Biochemist: How does a small protein grip a surface that mixes greasy aromatics and methionines with basic loops? The target is a DinB family protein from a Gemmatimonadaceae bacterium.

Target sequence: MQNQLAKVVRGLKQAEARVEQLAKNTSEERWAARSDPSRWSVAECVAHLNLTSAGYIPRMRQAMVEARKLGAVDGEAKYRRDFAGWMFSVMAGPLPSVAGKRIGRVKTMAAFVPAGNLSRQTILADFKRDHDQLVEMAQADGLPLDKVWIRSPFGGRIRYNCYSAFVIVPRHDARHLDQAELVWNGEDT

Starting 66-residue minibinder: SEAAKIGLAEFIAGMAIEYLRRVAEEDPDMSEEERRELIREVAPDAENIYLDLSEYITDDGLSIIF

Backbone model:
């Protein structure tokens, strides 16, 4: 497996392991409860990731169909993120402040909060199913992933190549798992 | 608002510059021709990203779901 895609797979598998640990370390009550009314619960953080995976997977699968039509890359091909893909990997990943503005998080999270009646079992099963699919997709060797494009599931008409999308997903996972792990931090270990 | 749009434009321009700096640092073997072509591609992309994101500007700033 190509080194760049191996890094993507490690990020996806790390996200799966982090969700498993969150589930083990969070009671049923704490899973769904907000520790602060203005901040997401653990459940909401993971459910948000499921909403984004549901947007990414079908778009990426379609792009991979197009990649197969272009033919195999040699085994030494290097992928590059396009500008939009690089920018969104920074914006969607673990937070630093960007240009002194808070971009997207506070206002857009309300639109992506799933209906509050999804069970813990469903949230966890969906996360695992989606990430197992993403890992399988990343292991499909020989595809020219940086020559095919997706429309961003985050809205607008923004497009980036499929390799950029593979980089964005585990970075976005890390952002919200960082958040989820802090919901009850310092109260119980 | 006009202030929010100016802020978004400045943010996108700054990100384009940082992207180019990063690509140059990560690929020191990039030819002069490849670098110039990349610069020409990034400027239109930055403008298109600004235009596409403008529909998410609210009174409270940029509203994008991450």
């Amino acid at each position: 497996m190509q080194n760049q895609l191996a890094k993507v797979v490690r990020g996806l598998k790390q996200a799966e392991a982090r969700v498993e640990q969150l589930a083990k370390n969070t009671s049923e009550e704490r899973w769904a409860a907000r520790s602060d009314p203005s901040r997401w619960s653990v459940a909401e953080c993971v459910a948000h990731l499921n909403l984004t995976s549901a947007g990414y997977i079908p778009r990426m699968r379609q792009a991979m169909v197009e990649a197969r039509k272009l033919g195999a890359v040699d085994g030494e091909a290097k992928y590059r993120r396009d500008f939009a893909g690089w920018m969104f990997s920074v914006m969607a990943g673990p937070l630093p402040s960007v240009a002194g503005k808070r971009i997207g998080r506070v206002k857009t999270m309300a639109a992506f909060v799933p209906a509050g009646n999804l069970s813990r079992q469903t949230i966890l099963a969906d996360f695992k199913r989606d990430h197992d699919q993403l890992v399988e997709m990343a292991q499909a060797d020989g595809l020219p992933l940086d020559k095919v494009w997706i429309r961003s599931p985050f809205g607008g008409r923004i497009r980036y190549n499929c390799y950029s999308a593979f980089v964005i997903v585990p970075r976005h996972d890390a952002r919200h798992l960082d958040q989820a792990e802090l919901v009850w931090n310092g109260e119980d270990t | 608002s006009e202030a929010a749009k100016i802020g978004l434009a400045e943010f996108i321009a700054g990100m384009a510059i940082e992207y180019l700096r990063r690509v140059a640092e990560e690929d020191p073997d990039m030819s002069e021709e490849e670098r110039r072509e990349l610069i020409r591609e990034v400027a239109p992309d930055a403008e298109n990203i600004y235009l596409d994101l403008s529909e998410y500007i609210t009174d409270d700033g940029l509203s994008i779901i991450f």

Structural biologist: It has to cover the grease while satisfying the polar groups. Two binder helices lie against target F83, W86 and M87, and the tail reaches target F88, M91 and F154. Every structure and outcome here is computed, not measured.

Biochemist: Call the best binder so far the template. How does the variant Y19→E/L53→N/F66→Y rank against it?

Structural biologist: Far below, with no reliable pose predicted. Y19 on helix 1 normally touches target F83 and W86 and hydrogen-bonds to the backbone of R81. Glutamate probably replaces that ring poorly, though the other edits may contribute.

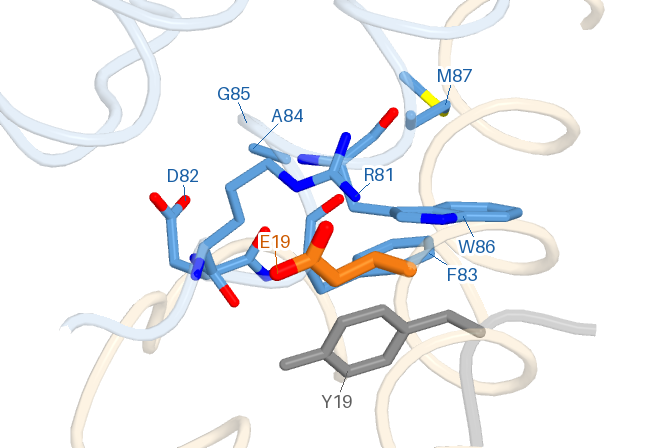
Y19→E overlaid on the template pose near target R81, F83 and W86, with the old side chain gray, the new orange and the target blue. Dashes in these pictures mark polar contacts in a single prediction; a bond that most other predictions lack is treated as absent in the text.

Biochemist: What happens to binding with V23→A/L38→Y/F66→L?

Structural biologist: It likely drops sharply, and the pose becomes uncertain. V23 and L38 only graze target R80, so I suspect the terminal F66, whose ring sits among target F88, M91, A92 and F154.

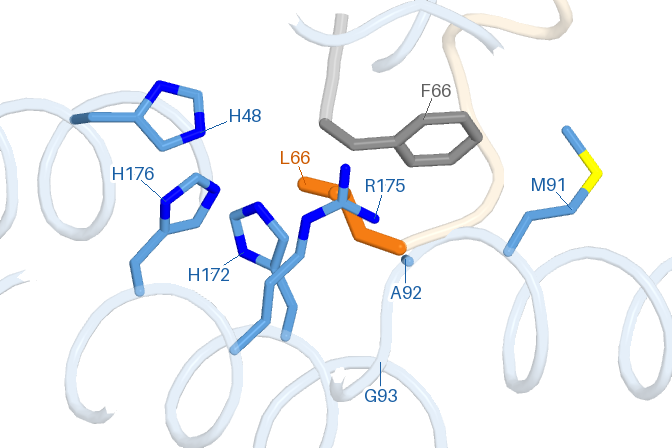
F66→L overlaid near target M91, A92 and H176.

Biochemist: Is L8→D/I12→Y/E55→N stickier?

Structural biologist: No, likely far less sticky, with no dependable placement. Of these, only I12 steadily touches the target, at M87, where tyrosine may be too bulky.

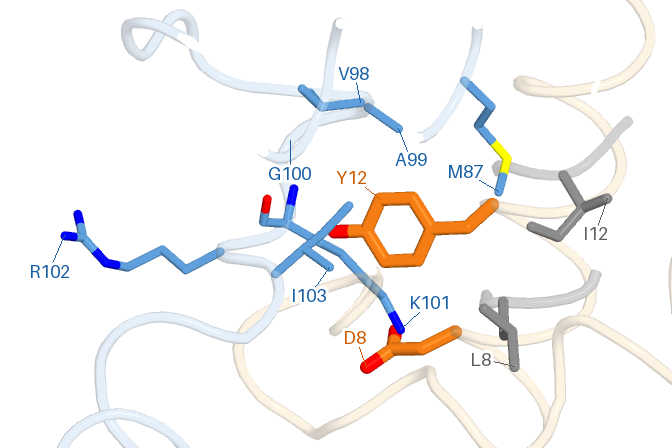
I12→Y and L8→D overlaid near target M87 and I103.

Biochemist: Would binding suffer with M30→F/D60→N/S63→G?

Structural biologist: Yes, heavily in the prediction, which finds no convincing pose. Neutralizing D60 removes the charge that pairs with target K107, and glycine may loosen the tail.

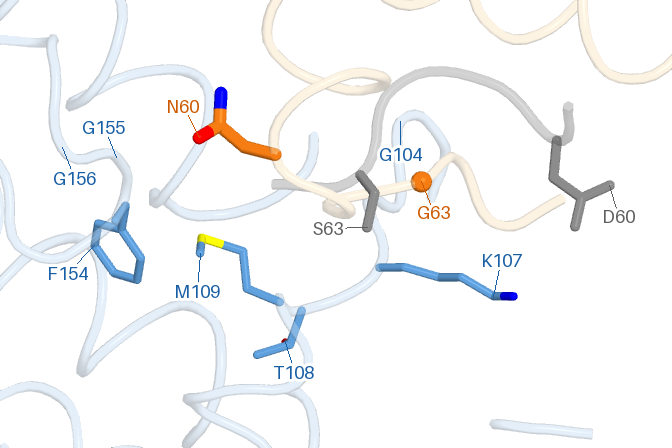
S63→G and D60→N near target K107 and T108.

Biochemist: Does F11→W/Y19→R/A46→L improve complementarity?

Structural biologist: No, modelled binding is much worse and the pose unresolved. F11 already meets target M91 and I103, so a larger ring may crowd them, and Y19 again loses its ring.

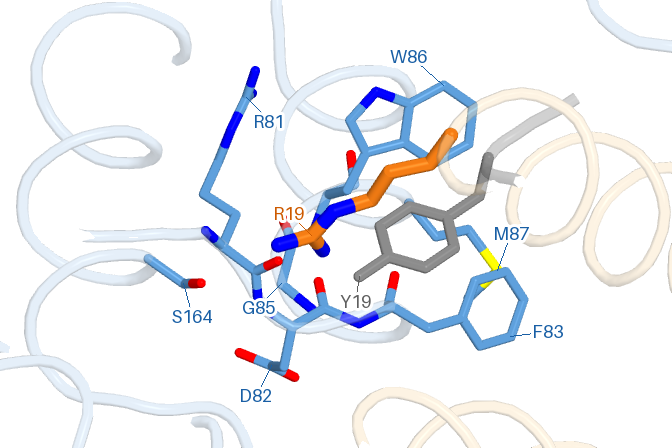
Y19→R overlaid near target R81, F83 and W86.

Biochemist: Do we lose affinity with A3→M/D52→E/I64→F?

Structural biologist: No, we gain predicted affinity, and this becomes the template. On helix 2, E52 keeps the salt bridge to target R157, adds a hydrogen bond to its backbone and reaches G155, plausibly thanks to the extra methylene. F64 finds target M91, while M3 makes no steady contact. The credit can't be divided.

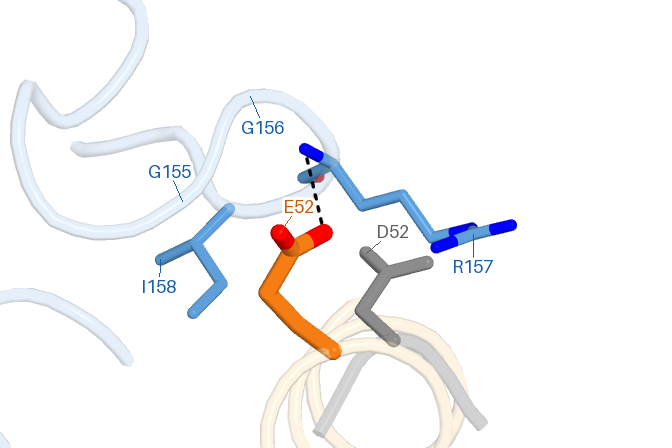
D52→E near target G155, R157 and I158.

Biochemist: Where does E18→M/I49→W/F64→Q rank?

Structural biologist: Far below the template, without a trustworthy predicted pose. I49 nestles among target F83, A84, M87, F88 and I158, probably too snugly for tryptophan. Glutamine also removes the ring beside target M91.

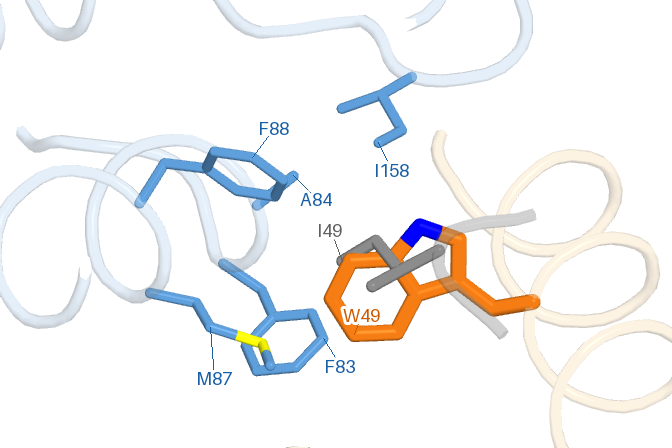
I49→W overlaid near target F83, M87 and F88.

Biochemist: What does Y19→I/R22→W/E52→D/F64→E do to binding?

Structural biologist: It likely falls steeply, with no settled pose. Isoleucine cannot make tyrosine's side-chain hydrogen bond, the acid at 52 shortens, and a charge replaces the ring beside greasy target M91.

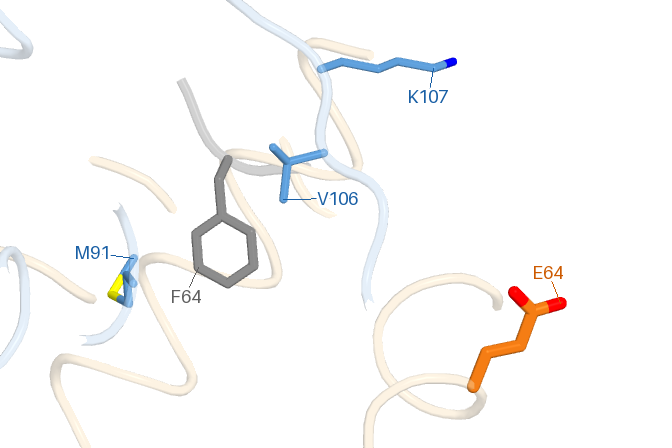
F64→E overlaid near target M91, V106 and K107.

Biochemist: Is I12→M/V23→L/V42→L/N48→D any stickier?

Structural biologist: No, it is predicted to be much less sticky. L23 and D48 slacken against target R80 and R157, yet M12 adds target F83 and L42 retains it. These contacts hardly explain so large a loss.

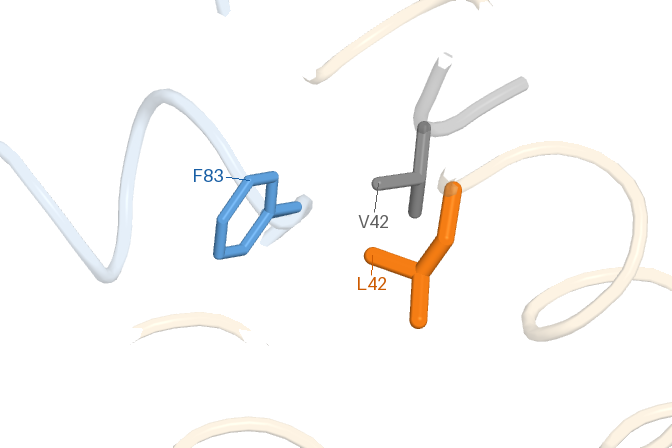
V42→L beside target F83.

Biochemist: Would E55→K/L62→Y/S63→H/I65→P hurt binding?

Structural biologist: No, predicted binding improves, so all four edits join the template. P65 trades target M109 for F112 and F154, H63 rests against target K107, and Y62 pairs backbones with that lysine. A better-seated tail may outweigh losing the E55 salt bridge to target R157 and the F64 contact with target M91.

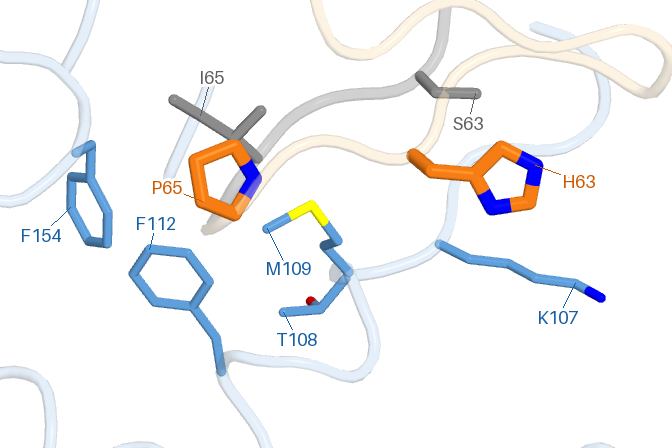
I65→P and S63→H near target K107, F112 and F154.

Biochemist: Is the fit better with F11→I/E18→D/L53→N/P65→D?

Structural biologist: No, computed binding worsens greatly and the binder shifts. Position 11 leaves target M87 and M91, 53 leaves target F88 and M91, and 65 leaves target F112 and F154. Smaller or polar side chains seem to cover this grease poorly.

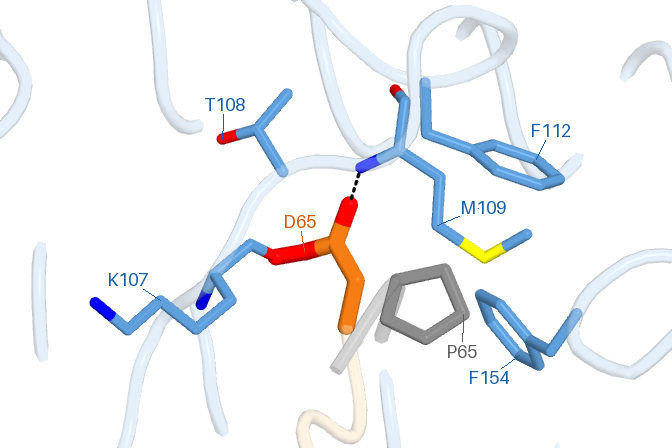
P65→D near target K107, F112 and F154.

Biochemist: Does E18→G/A46→Y/L53→F/P65→T cost affinity?

Structural biologist: Yes, predicted affinity falls a long way. F53 keeps leucine's partners, but G18 nearly loses target W86, and T65 gives up target F112 and F154 to brush T108.

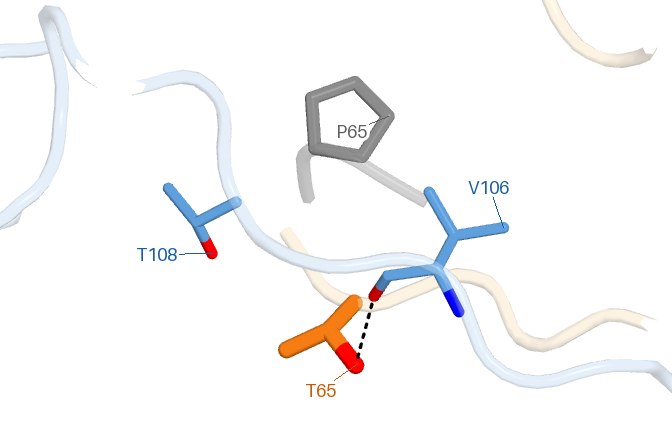
P65→T near target V106 and T108, with the old binder overlaid on the new pose.

Biochemist: How does L51→F/L53→M/P65→K compare?

Structural biologist: Below the template in predicted binding. M53 keeps target M91 but loses F88, and K65 leaves both target rings. F64 also drops its backbone bond to target K107, suggesting proline helps shape the tail.

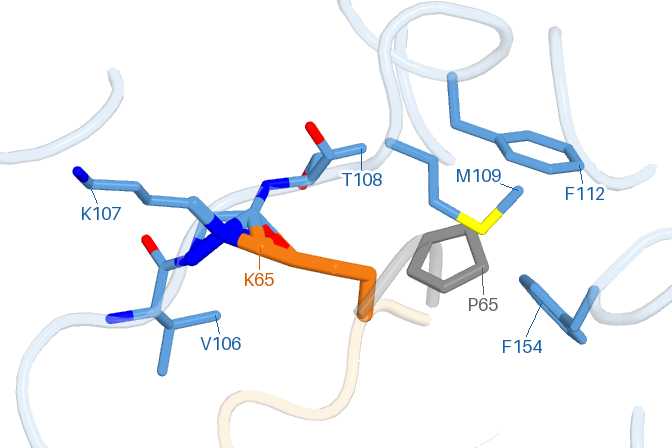
P65→K near target V106, F112 and F154.

Biochemist: What becomes of binding with F11→E/E52→A/L53→F/Y56→W?

Structural biologist: It likely plunges, and no clear pose emerges. Alanine cannot form the salt bridge to target R157, and glutamate replaces a ring lying against target M87 and M91.

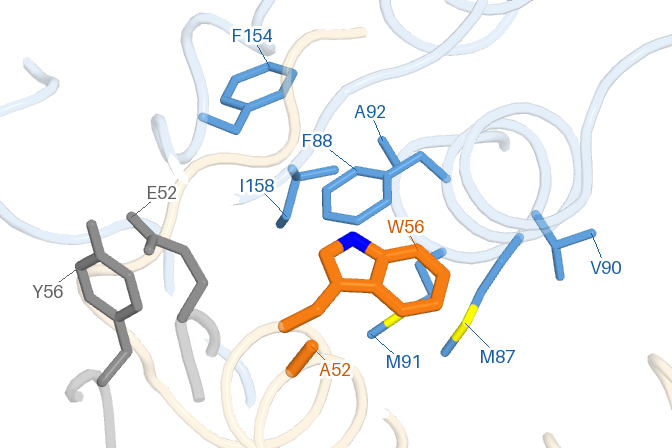
E52→A and Y56→W overlaid near target F88, M91 and I158.

Biochemist: Does I12→F/L51→A/F66→M stick better?

Structural biologist: No, likely far worse. A51 no longer reaches target R157. M66 keeps the ring's neighbors but loses the backbone hydrogen bond to target H176, so greasiness alone may not suffice.

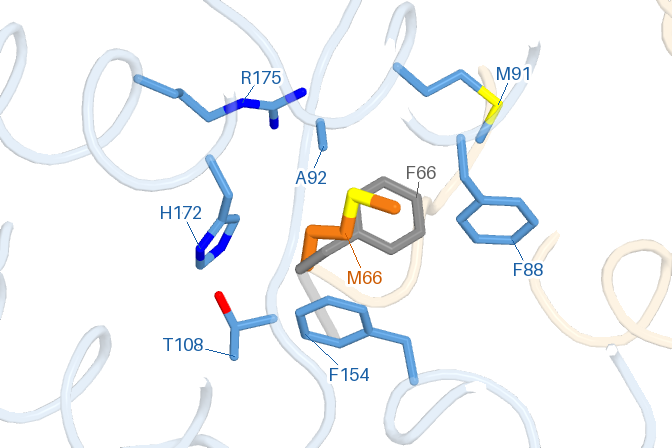
F66→M near target F88, M91 and F154.

Biochemist: Would binding suffer under S1→L/A4→Q/E52→D/H63→N?

Structural biologist: Yes, badly in the model. D52 hydrogen-bonds to the backbone of target R157 but loses the salt bridge and target G155, consistent with shorter reach. N63 merely skims target K107, and the other two make no steady contact.

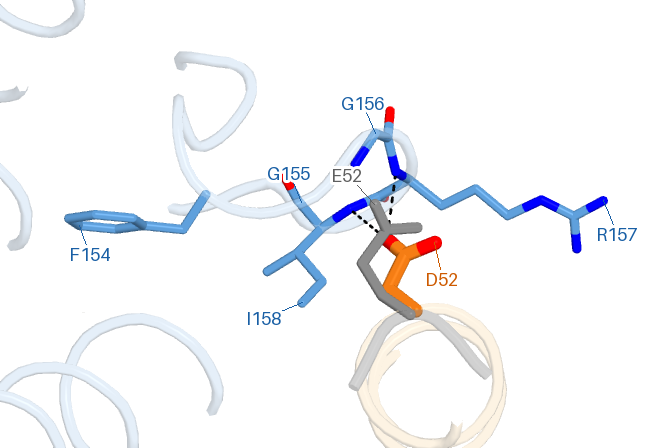
E52→D near target G155, R157 and I158.

Biochemist: Does Y19→D/I49→W/L53→I/P65→M improve the interface?

Structural biologist: No, predicted binding is much poorer, with no credible placement. The Y19 ring goes, tryptophan may again overfill position 49, and the tail loses its proline. Any could be responsible.

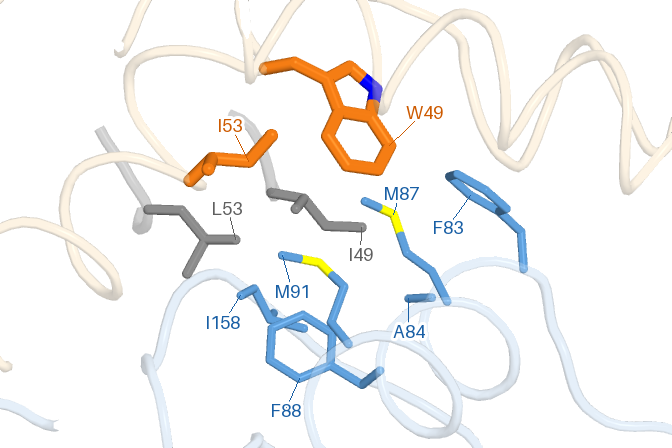
I49→W and L53→I overlaid near target M87, F88 and M91.

Biochemist: Do we lose affinity with N48→Q/Y56→R/F66→Q?

Structural biologist: Yes, predicted affinity falls. Q48 and R56 keep their partners, but polar Q66 abandons the hydrophobic pocket for target V106. The contacts don't explain why this costs less than the variant carrying M66.

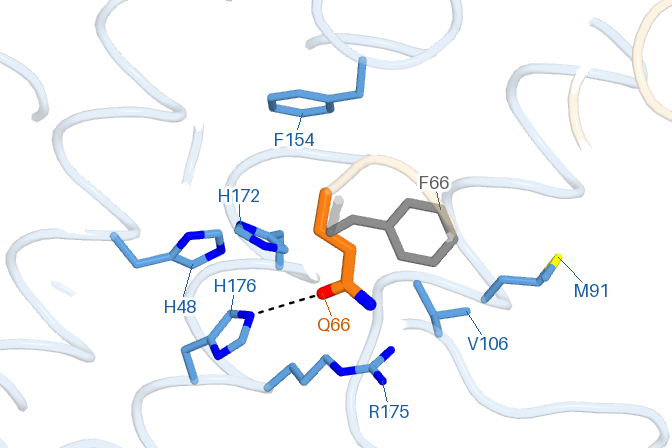
F66→Q near target M91, V106 and F154.

Biochemist: Which design comes out best overall?

Structural biologist: The one carrying A3→M/D52→E/E55→K/L62→Y/S63→H/I64→F/I65→P, which has a confidently modelled interface and is predicted to bind better than the start.

Its sequence: SEMAKIGLAEFIAGMAIEYLRRVAEEDPDMSEEERRELIREVAPDAENIYLELSKYITDDGYHFPF

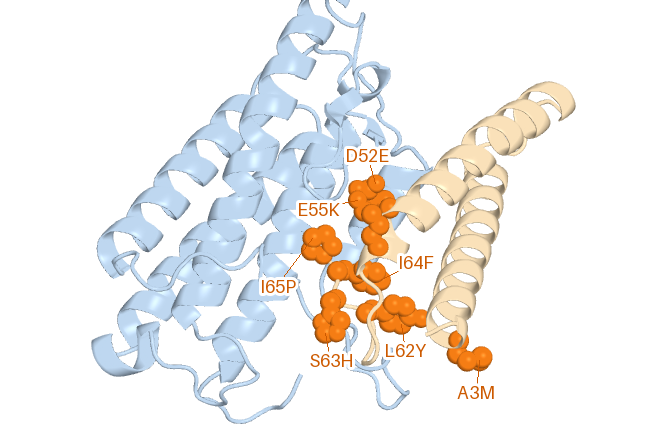
The final complex, with the target pale blue, the binder pale orange and side chains that differ from the start as orange spheres.

Biochemist: So what does this target want?

Structural biologist: Edits always come in groups, so each preference is an inference. The predictions favor hydrophobic cover for target F83 through M91, supplied by the binder's F11, I12, M15, I49 and L53, with Y19 offering both a ring and a hydrogen bond. They favor an acid at 52 long enough to pair with target R157. In the tail, they favor backbone pairing with target K107 and M109, proline at 65 against target F112 and F154, and phenylalanine at 66 in the neighboring pocket. They disfavor charged or polar replacements on the greasy patch, tryptophan at 49, a shorter side chain at 52, and the substitutes tried for Y19, P65 and F66.